# Nanobody mutants against heat shock protein 15

The target is heat shock protein 15 from Ralstonia solanacearum.

Target sequence: MKVSTDADGRVRIDKWLWAARFFKTRSQATDAVERGRVQLNDQPVRPAKDVKIGDRVRVVAHEQQWEVDVLALAEVRGPASVAQTLYAETQASRLKRAEEGERRRLYREPATQIAGRPTKRDRRRIDKLGD

Starting nanobody, numbered sequentially along the chain: QVQLQESGGGLVQPGGSLRLSCAASGDTSGLINFGWYRQSPGKQRELVATIIRIFGESHVYSVKGRFTISRENAKNAWYLQMNSLKPEDTGVYYCHAQELGQFESWGQGTQVTVSS

Predicted structure:
């Protein structure tokens, strides 16, 4: 797997999403872009649109919404450890995914939690994510 | 885990320079990237510079040629040298580090103000 930090480097967004392991196959990445599940710098894009380091990508993958900053480029998919070097998730995205994970866990403990009502701690976290 | 502390921010005139420092406590051997972000009022944090570590090799990126990131492994620290500063560079600068498995650490932020 070849990783590049060249400021002038360019890689198609569908290849990049596949290399970053948001999708298992190139075709799945291309389909996701065509179906409007991917934005580059807040704009919908075509699969062949080039990604540069410093770009911001929003993508719906694995039933989650991700927002990431592009840190490096790659044209082929490699090990997960290398793929994770290609991006850093934004803080807003991490907080939103963490809140969703906690909310689902609390609502999925049926016998131990009555009606899935959020706790006082969960409400404080939800309020902080609104800021 | 790793705890980060920024220093070196302050008020500077246009054209001036600042060097931001990020000191890490803990073991940094597991980091896959580390760098600097900034946030202007009303905007989201944006990448400024990063060092990506892949099996002992370091790869460096910076958004602007006026900004240079460097690392000092022996002191668990990395730096952002900012030259030829412009008012648009005003904002809160954060150091950032990421480990495998999506774990990350942020500093508290240091204010950089570029104004005459």
């Amino acid at each position: 797997m070849k990783v590049s930090t060249d400021a002038d480097g360019r890689v198609r967004i569908d290849k990049w999403l596949w290399a970053a392991r948001f999708f298992k196959t190139r075709s799945q990445a291309t389909d996701a872009v065509e179906r409007g599940r991917v934005q580059l710098n807040d704009q919908p894009v075509r699969p062949a649109k080039d990604v540069k380091i410093g770009d911001r990508v929003r993508v719906v993958a694995h039933e989650q919404q991700w927002e990431v900053d592009v840190l490096a480029l790659a044209e082929v998919r490699g090990p997960a450890s290398v793929a994770q070097t290609l991006y850093a998730e934004t803080q807003a995205s991490r907080l939103k995914r963490a809140e969703e994970g906690e909310r689902r866990r609390l609502y999925r403990e049926p016998a131990t939690q009555i009606a899935g009502r959020p706790t006082k701690r969960d409400r404080r976290r939800i309020d902080k994510l609104g800021d | 885990q790793v705890q980060l502390q920024e220093s070196g921010g302050g008020l500077v005139q246009p054209g001036g320079s600042l060097r931001l420092s990020c000191a890490a406590s803990g073991d940094t051997s597991g980091l896959i990237n580390f760098g600097w972000y900034r946030q202007s009022p009303g905007k989201q944090r944006e990448l400024v510079a990063t060092i990506i570590r892949i099996f002992g090799e370091s790869h460096v990126y910076s958004v602007k040629g006026r900004f240079t990131i460097s690392r000092e492994n022996a002191k668990n620290a990395w730096y952002l040298q900012m030259n030829s500063l412009k008012p648009e560079d005003t904002g809160v600068y954060y150091c950032h580090a990421q480990e495998l498995g999506q774990f990350e650490s942020w500093g508290q932020g240091t204010q950089v103000t570029v104004s005459s």

All structures and outcomes here are computed, so each effect on affinity is a prediction and not a measurement.

## 1. Q98T and Q102L

The CDR3 changes Q98T and Q102L together are expected to reduce affinity. In the starting design, the binder's Gln98 only grazes target Gln84, Tyr87 and Ala88, while its Gln102 rests against target Trp66 and forms a backbone hydrogen bond to target Arg94. The mutant cannot be placed on the target with confidence, so its contacts are unknown. Losing a polar side chain at 102 or adding β-branching at 98 could each be responsible. The starting design remains the baseline.

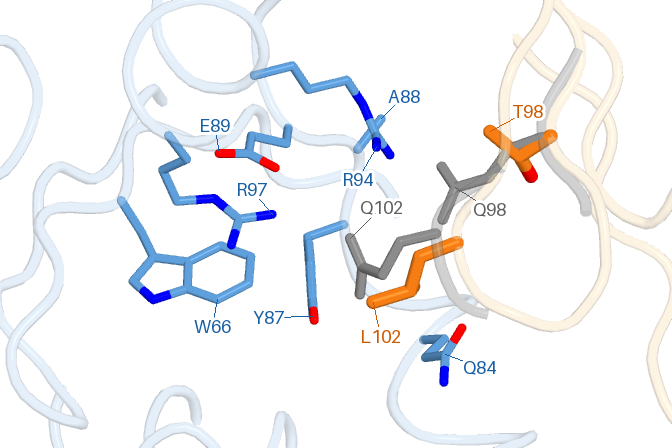
Q98T and Q102L laid onto the earlier pose near target Trp66, Gln84 and Arg94, with old side chains in gray, new ones in orange and target residues in blue. The close-ups each come from a single predicted structure, whose polar contacts are dashed; the text follows the consensus of the predictions, so the two can differ.

## 2. F55L and Q98L

Combining F55L in CDR2 with Q98L in CDR3 is expected to enhance affinity greatly. The binder's Leu98 packs against Ala88, on a target strand that Gln98 scarcely reached. Leu55 gives up the contact that Phe55 made with target Val82, but the neighbouring Ile54 takes it over. Binder Tyr61 also gains packing on target Thr5, and Gln102 gains a hydrogen bond to the backbone of target Gln84, while the backbone bond from binder Arg45 to target Arg56 is lost.

Leucine plausibly suits the methyl group of Ala88 better than a polar amide does, although the benefit cannot be assigned to either change alone. This mutant becomes the baseline.

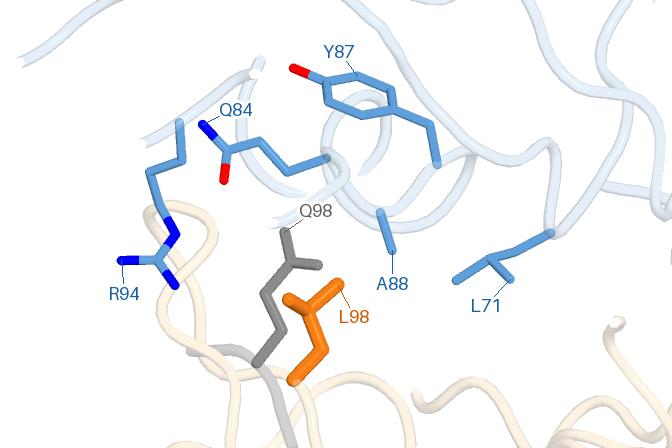
Q98L with target Gln84, Tyr87 and Ala88.

## 3. L98F and L100N

A large reduction in affinity is expected when L98F and L100N are made together in CDR3. In the baseline, the binder's Leu98 lies against target Ala88, and its Leu100 against Ser81 and Gln84 of a target helix. The mutant has no reliable pose. Phenylalanine adds bulk and asparagine removes nonpolar surface, and either could unsettle the loop. Neither change is kept.

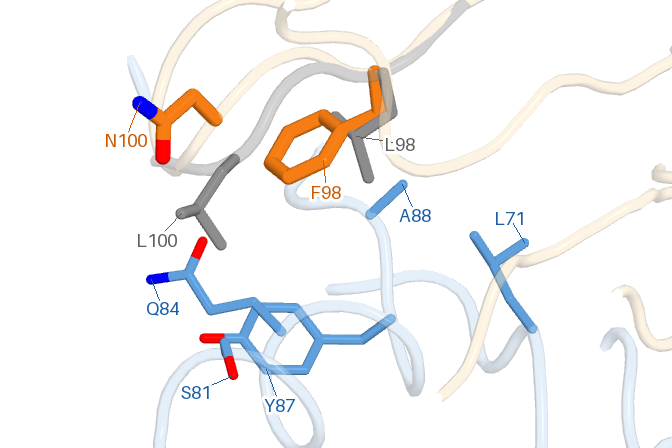
L98F and L100N laid onto the earlier pose beside target Ser81, Gln84 and Ala88.

## 4. L98Y

L98Y, alone in CDR3, is expected to reduce affinity sharply. The binder's Leu98 packs on target Ala88, whereas the tyrosine mutant yields no dependable model of the complex. A rigid ring may be too large for this space, or its hydroxyl may lack a partner. The baseline keeps leucine.

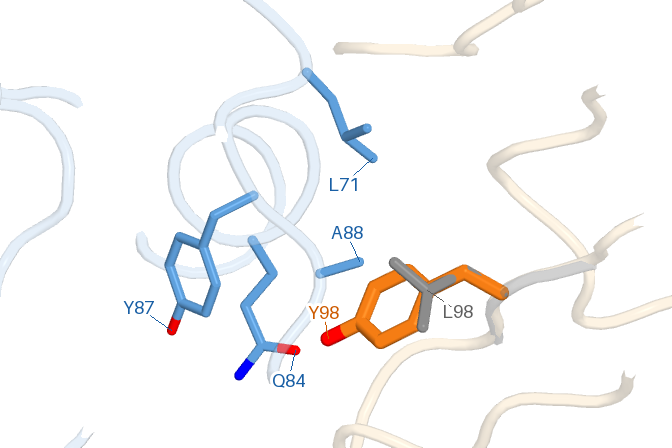
L98Y laid onto the earlier pose near target Leu71, Tyr87 and Ala88.

## 5. L98F

With L98F as the only change, affinity is again expected to fall steeply. No trustworthy pose replaces the one in which binder Leu98 meets target Ala88. Phenylalanine has no hydroxyl, so the trouble it shares with tyrosine is probably the size and shape of the ring. This change would suffice to explain mutant 3, leaving the effect of L100N unknown. Leu98 stays.

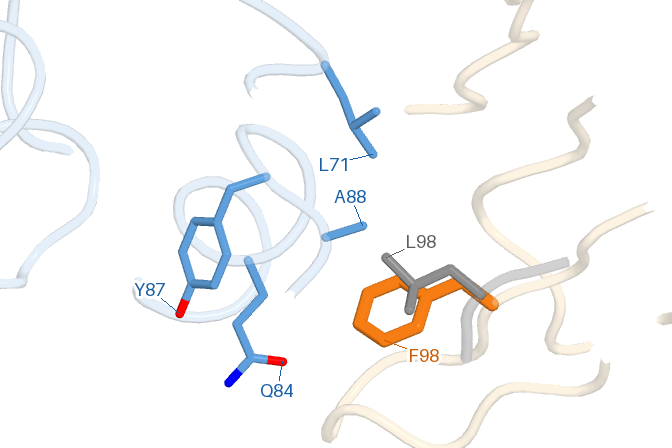
L98F with target Leu71, Tyr87 and Ala88.

## 6. T50R and G101D

The pairing of T50R in CDR2 and G101D in CDR3 is expected to reduce affinity substantially. In the baseline, the binder's Thr50 just brushes target Leu71, and the backbone of its Gly101 hydrogen-bonds to target Gln84. The mutant's placement is too uncertain to read contacts from. Both changes put a larger, charged side chain beside uncharged target residues, but their effects cannot be separated here. Both are discarded.

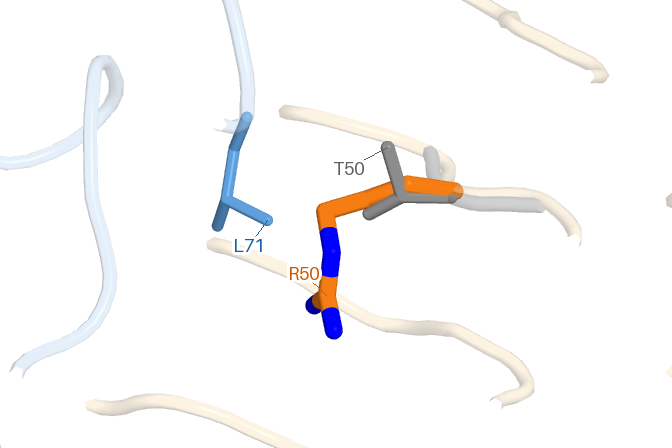
T50R laid onto the earlier pose next to target Leu71.

## 7. R53S

R53S, in CDR2, is expected to reduce affinity. Arginine and serine alike make only marginal contact with target Thr85, so the position's own contacts do not explain the result. Binder Ile54 loses its packing on target Val82, although binder Arg45 regains its backbone bond to target Arg56. Arg53 may act indirectly, by supporting the shape of CDR2, and it is retained.

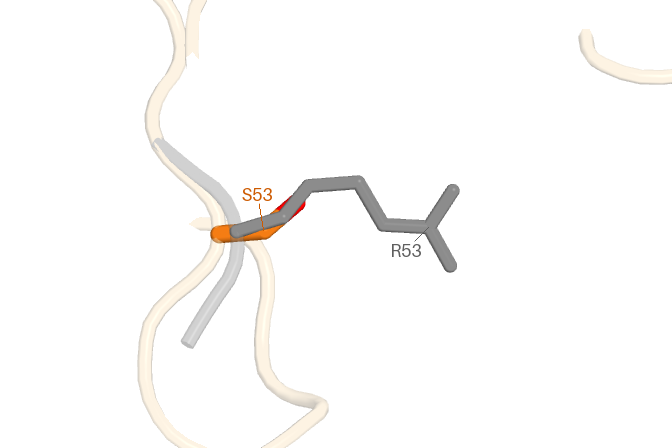
R53S, with no target residue close enough to be drawn.

## 8. E104Q

The CDR3 change E104Q is expected to enhance affinity. The binder's Glu104 forms a salt bridge with target Arg94, whereas Gln104 hydrogen-bonds to the backbone of target Glu89. Binder Leu98 also ceases to pack on target Ala88.

Unlike a carboxylate, an amide can donate a hydrogen bond to a backbone carbonyl, and it carries no negative charge to repel Glu89. These advantages may outweigh the salt bridge, which can be worth little when exposed to water. E104Q joins F55L and Q98L in the baseline.

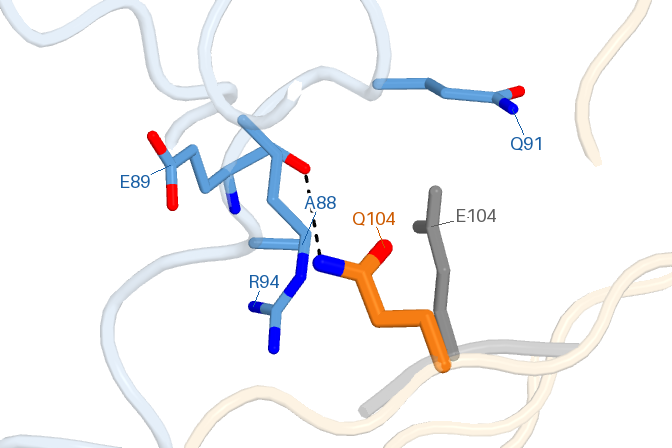
E104Q with target Glu89, Gln91 and Arg94.

## 9. I32L

Affinity is expected to stay about the same with I32L in CDR1. The binder's Leu32 packs on target Gln84 and Thr85, as isoleucine does. The pose shifts, with binder Asn33 gaining a hydrogen bond to the backbone of target Thr85 and binder Gly101 losing its bond to target Gln84. The gain and loss may offset each other. The baseline is unchanged.

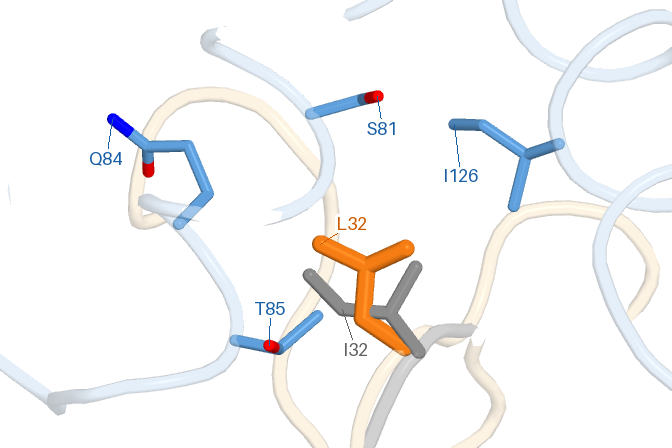
I32L near target Ser81, Gln84 and Thr85, with the old binder laid onto the new pose.

## 10. L100P

L100P, in CDR3, is expected to reduce affinity severely. Where the binder's Leu100 covers target Ser81 and Gln84, proline makes only glancing contact with Gln84. Binder Ile54 also comes away from target Val82. Proline has less reach than leucine and restricts the backbone, so it probably both removes packing and distorts the loop. It is not adopted.

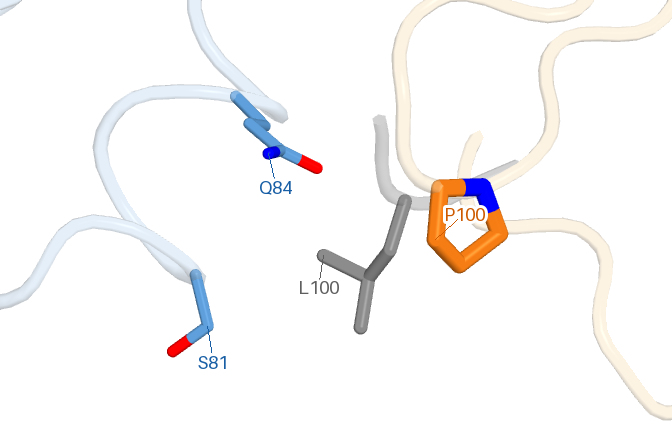
L100P beside target Ser81 and Gln84.

## 11. S58A and L100P

Making S58A in CDR2 alongside L100P in CDR3 is also expected to reduce affinity greatly. Binder position 58 has no persistent target contact as either serine or alanine. Pro100 loses leucine's hold on target Ser81 and Gln84, and binder Gln102 loses its hydrogen bond to the Gln84 backbone. Given mutant 10, proline is the likely cause. The baseline stands.

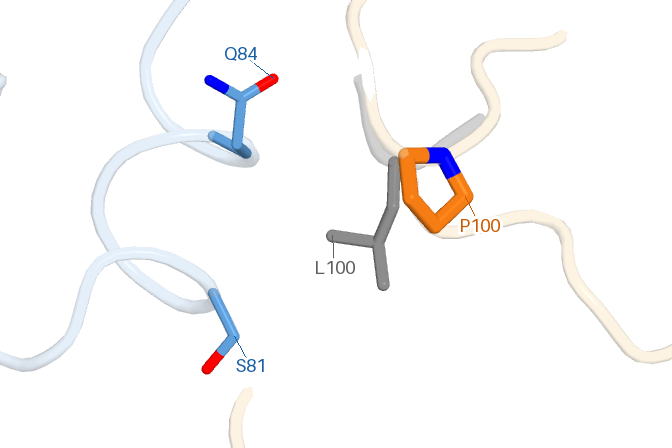
L100P with target Ser81 and Gln84.

## 12. I32V

I32V, in CDR1, is expected to have little effect on affinity. The shorter valine keeps the binder's contact with target Thr85 but no longer packs on target Gln84, and binder Leu100 loses its packing on Gln84 too. Isoleucine, leucine and valine all reach Thr85, which may be the more useful contact for this position. Ile32 is retained.

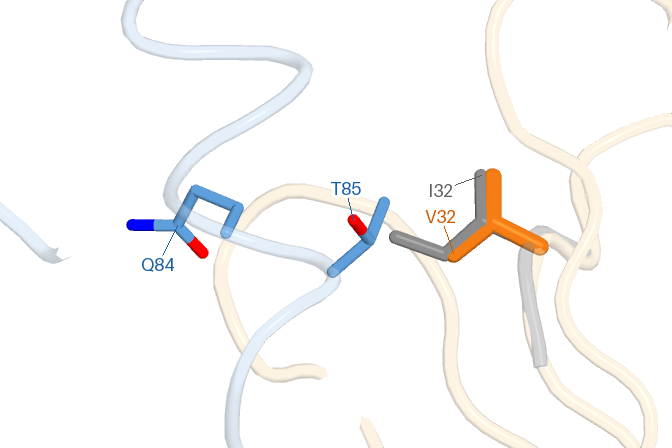
I32V with target Gln84 and Thr85.

## 13. G101S

No appreciable change in affinity is expected from G101S in CDR3. The binder's Ser101 makes the same backbone hydrogen bond to target Gln84 as glycine. That bond needs no side chain, and there appears to be room for a small one. The baseline keeps glycine.

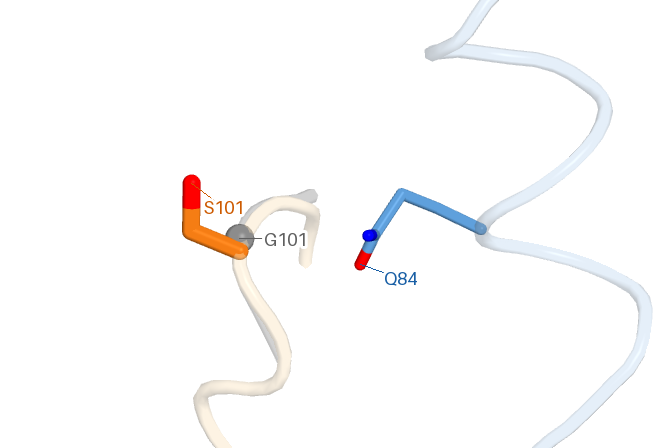
G101S next to target Gln84.

## 14. T50R

On its own, T50R in CDR2 is expected to reduce affinity drastically. The binder's Arg50 packs against target Leu71, which threonine hardly reaches, while binder Gly101 loses its backbone bond to target Gln84. Mutant 9 loses that bond without penalty, so a likelier cost is crowding a long, charged side chain against a nonpolar one. T50R could therefore account for mutant 6, leaving G101D unresolved. Thr50 stays.

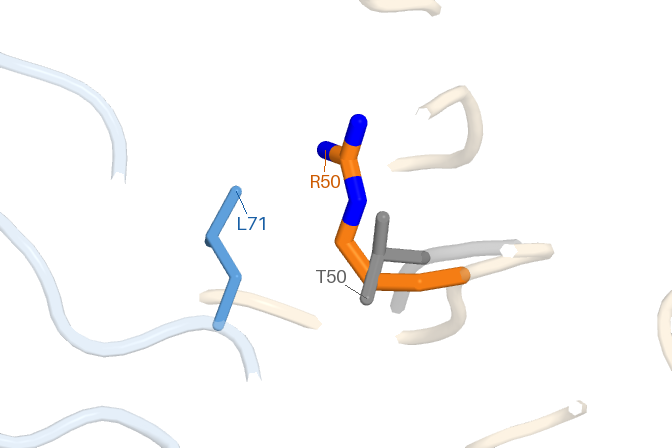
T50R with target Leu71.

## 15. S58A and F103L

Together, S58A in CDR2 and F103L in CDR3 are expected to leave affinity roughly unaltered. Binder position 58 again has no lasting target contact, and Leu103 loses the faint contact that Phe103 makes with target Arg94. The pose moves, but both positions seem peripheral to the interface. Neither change is carried forward.

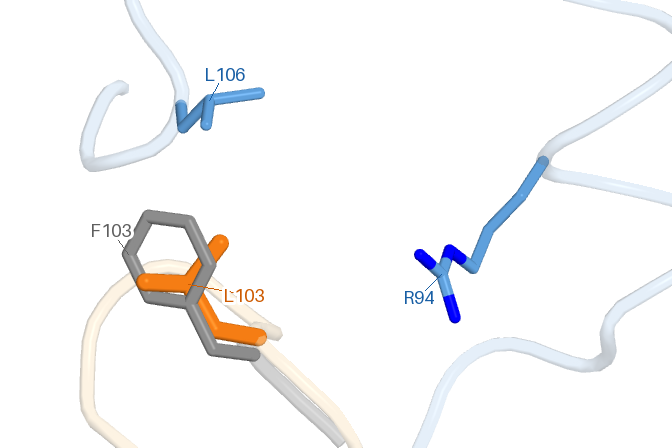
F103L near target Arg94 and Leu106.

## 16. I52T

The CDR2 change I52T is expected to be about neutral for affinity. The binder's Ile52 spans target Leu71, Ala72 and Thr85, whereas the smaller, more polar threonine retains only Thr85. In the shifted pose, binder Leu55 packs on target Val82, but hydrogen bonds are lost between binder Val60 and target Thr5 and between binder Gln102 and the target Gln84 backbone. The contacts do not readily explain why these losses are tolerated. Ile52 remains in the baseline.

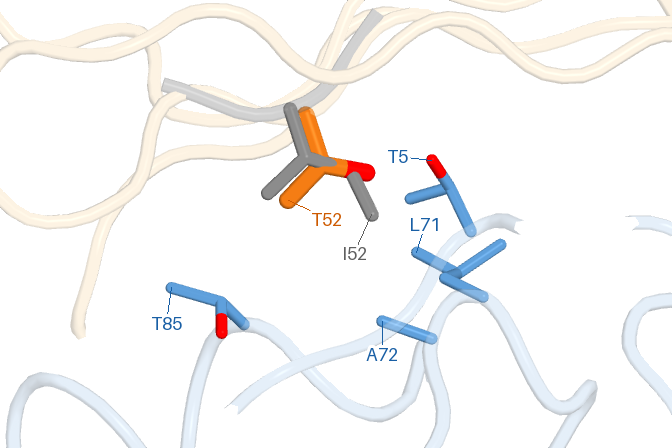
I52T with target Leu71, Ala72 and Thr85.

## 17. N33Y and I54L

Reduced affinity is expected for the mutant carrying N33Y in CDR1 and I54L in CDR2. The binder's Tyr33 packs on target Leu71, as asparagine does. Leu54 keeps isoleucine's contacts with target Val3 and Val82 but loses Thr85. As the pose shifts, binder Ile32 also leaves Thr85, and binder Tyr37 gains a hydrogen bond to target Asp69. Poorer packing around Thr85 may explain the result, though either change could cause it. Both are set aside.

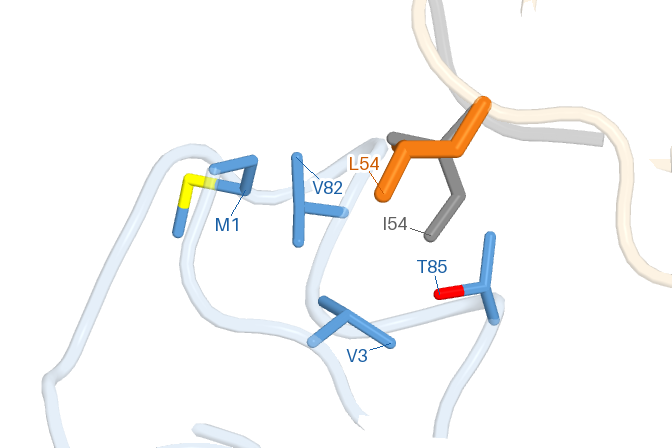
I54L near target Val3, Val82 and Thr85, with the old binder laid onto the new pose.

## 18. I32L and F103L

I32L in CDR1, combined with F103L in CDR3, is expected to reduce affinity. The binder's Leu32 preserves packing on target Gln84 and Thr85, and Leu103 loses phenylalanine's slight contact with target Arg94. The pose shifts, and binder Asn33 bonds to the target Thr85 backbone. These contacts offer no clear explanation, but mutants 9 and 15 suggest that changes tolerated in other settings can be costly together. The baseline is retained.

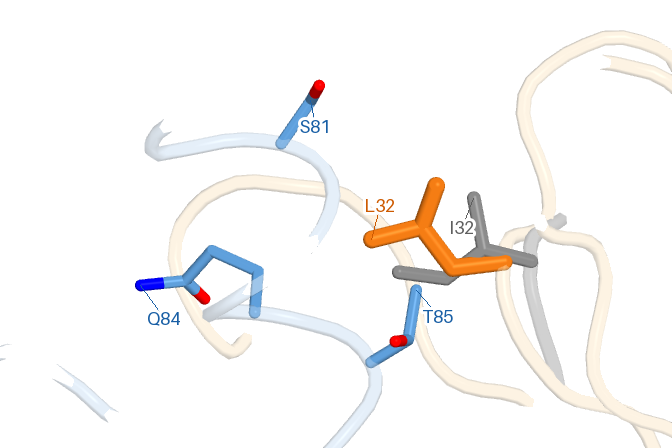
I32L with target Ser81, Gln84 and Thr85.

## Final design and target preferences

The best design is mutant 8, which carries F55L, Q98L and E104Q and is expected to have much higher affinity than the starting nanobody. Its interface is modelled with confidence.

Final sequence: QVQLQESGGGLVQPGGSLRLSCAASGDTSGLINFGWYRQSPGKQRELVATIIRILGESHVYSVKGRFTISRENAKNAWYLQMNSLKPEDTGVYYCHALELGQFQSWGQGTQVTVSS

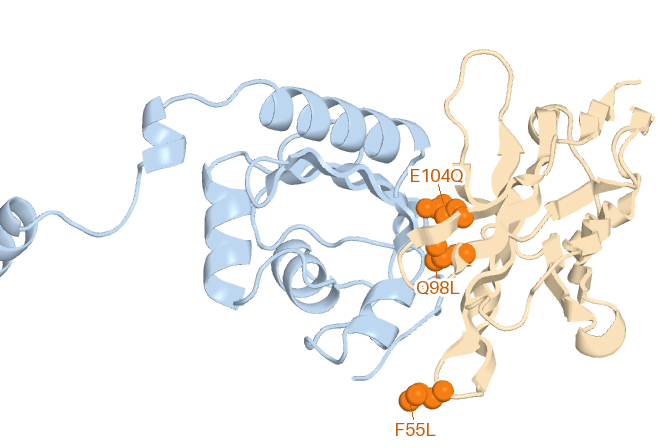
The final complex, with the target in pale blue, the binder in pale orange and side chains that differ from the start as orange spheres.

The predictions favor aliphatic side chains around the target helix bearing Ser81, Val82, Gln84 and Thr85. Binder Leu100 covers Ser81 and Gln84, while Ile32, Ile52 and Ile54 converge on Thr85. Position 32 also accepts leucine or valine, and position 52 accepts threonine. Nearby, binder Asn33, Leu47 and Ile52 pack on target Leu71.

Along CDR3, the predictions favor neutral hydrogen-bonding groups. Binder Gly101, for which serine can substitute, bonds to target Gln84. Binder Gln102 bonds to target Gln84, Tyr87, Glu89 and Arg94, and glutamine is preferred to glutamate at 104, where it meets the Glu89 backbone. Further contacts, none tested by mutation, join binder Gln44 and Arg45 to target Arg56, and binder His59, Val60 and Tyr61 to the target loops bearing Thr5, Ala7 and Ile53.

Leucines at binder positions 55 and 98 are favored as a pair, although neither packs steadily on the target in the final model. The predictions disfavor aromatic rings at 98, proline at 100, arginine at 50 and serine in place of Arg53, as well as the combinations Q98T with Q102L, N33Y with I54L, and I32L with F103L.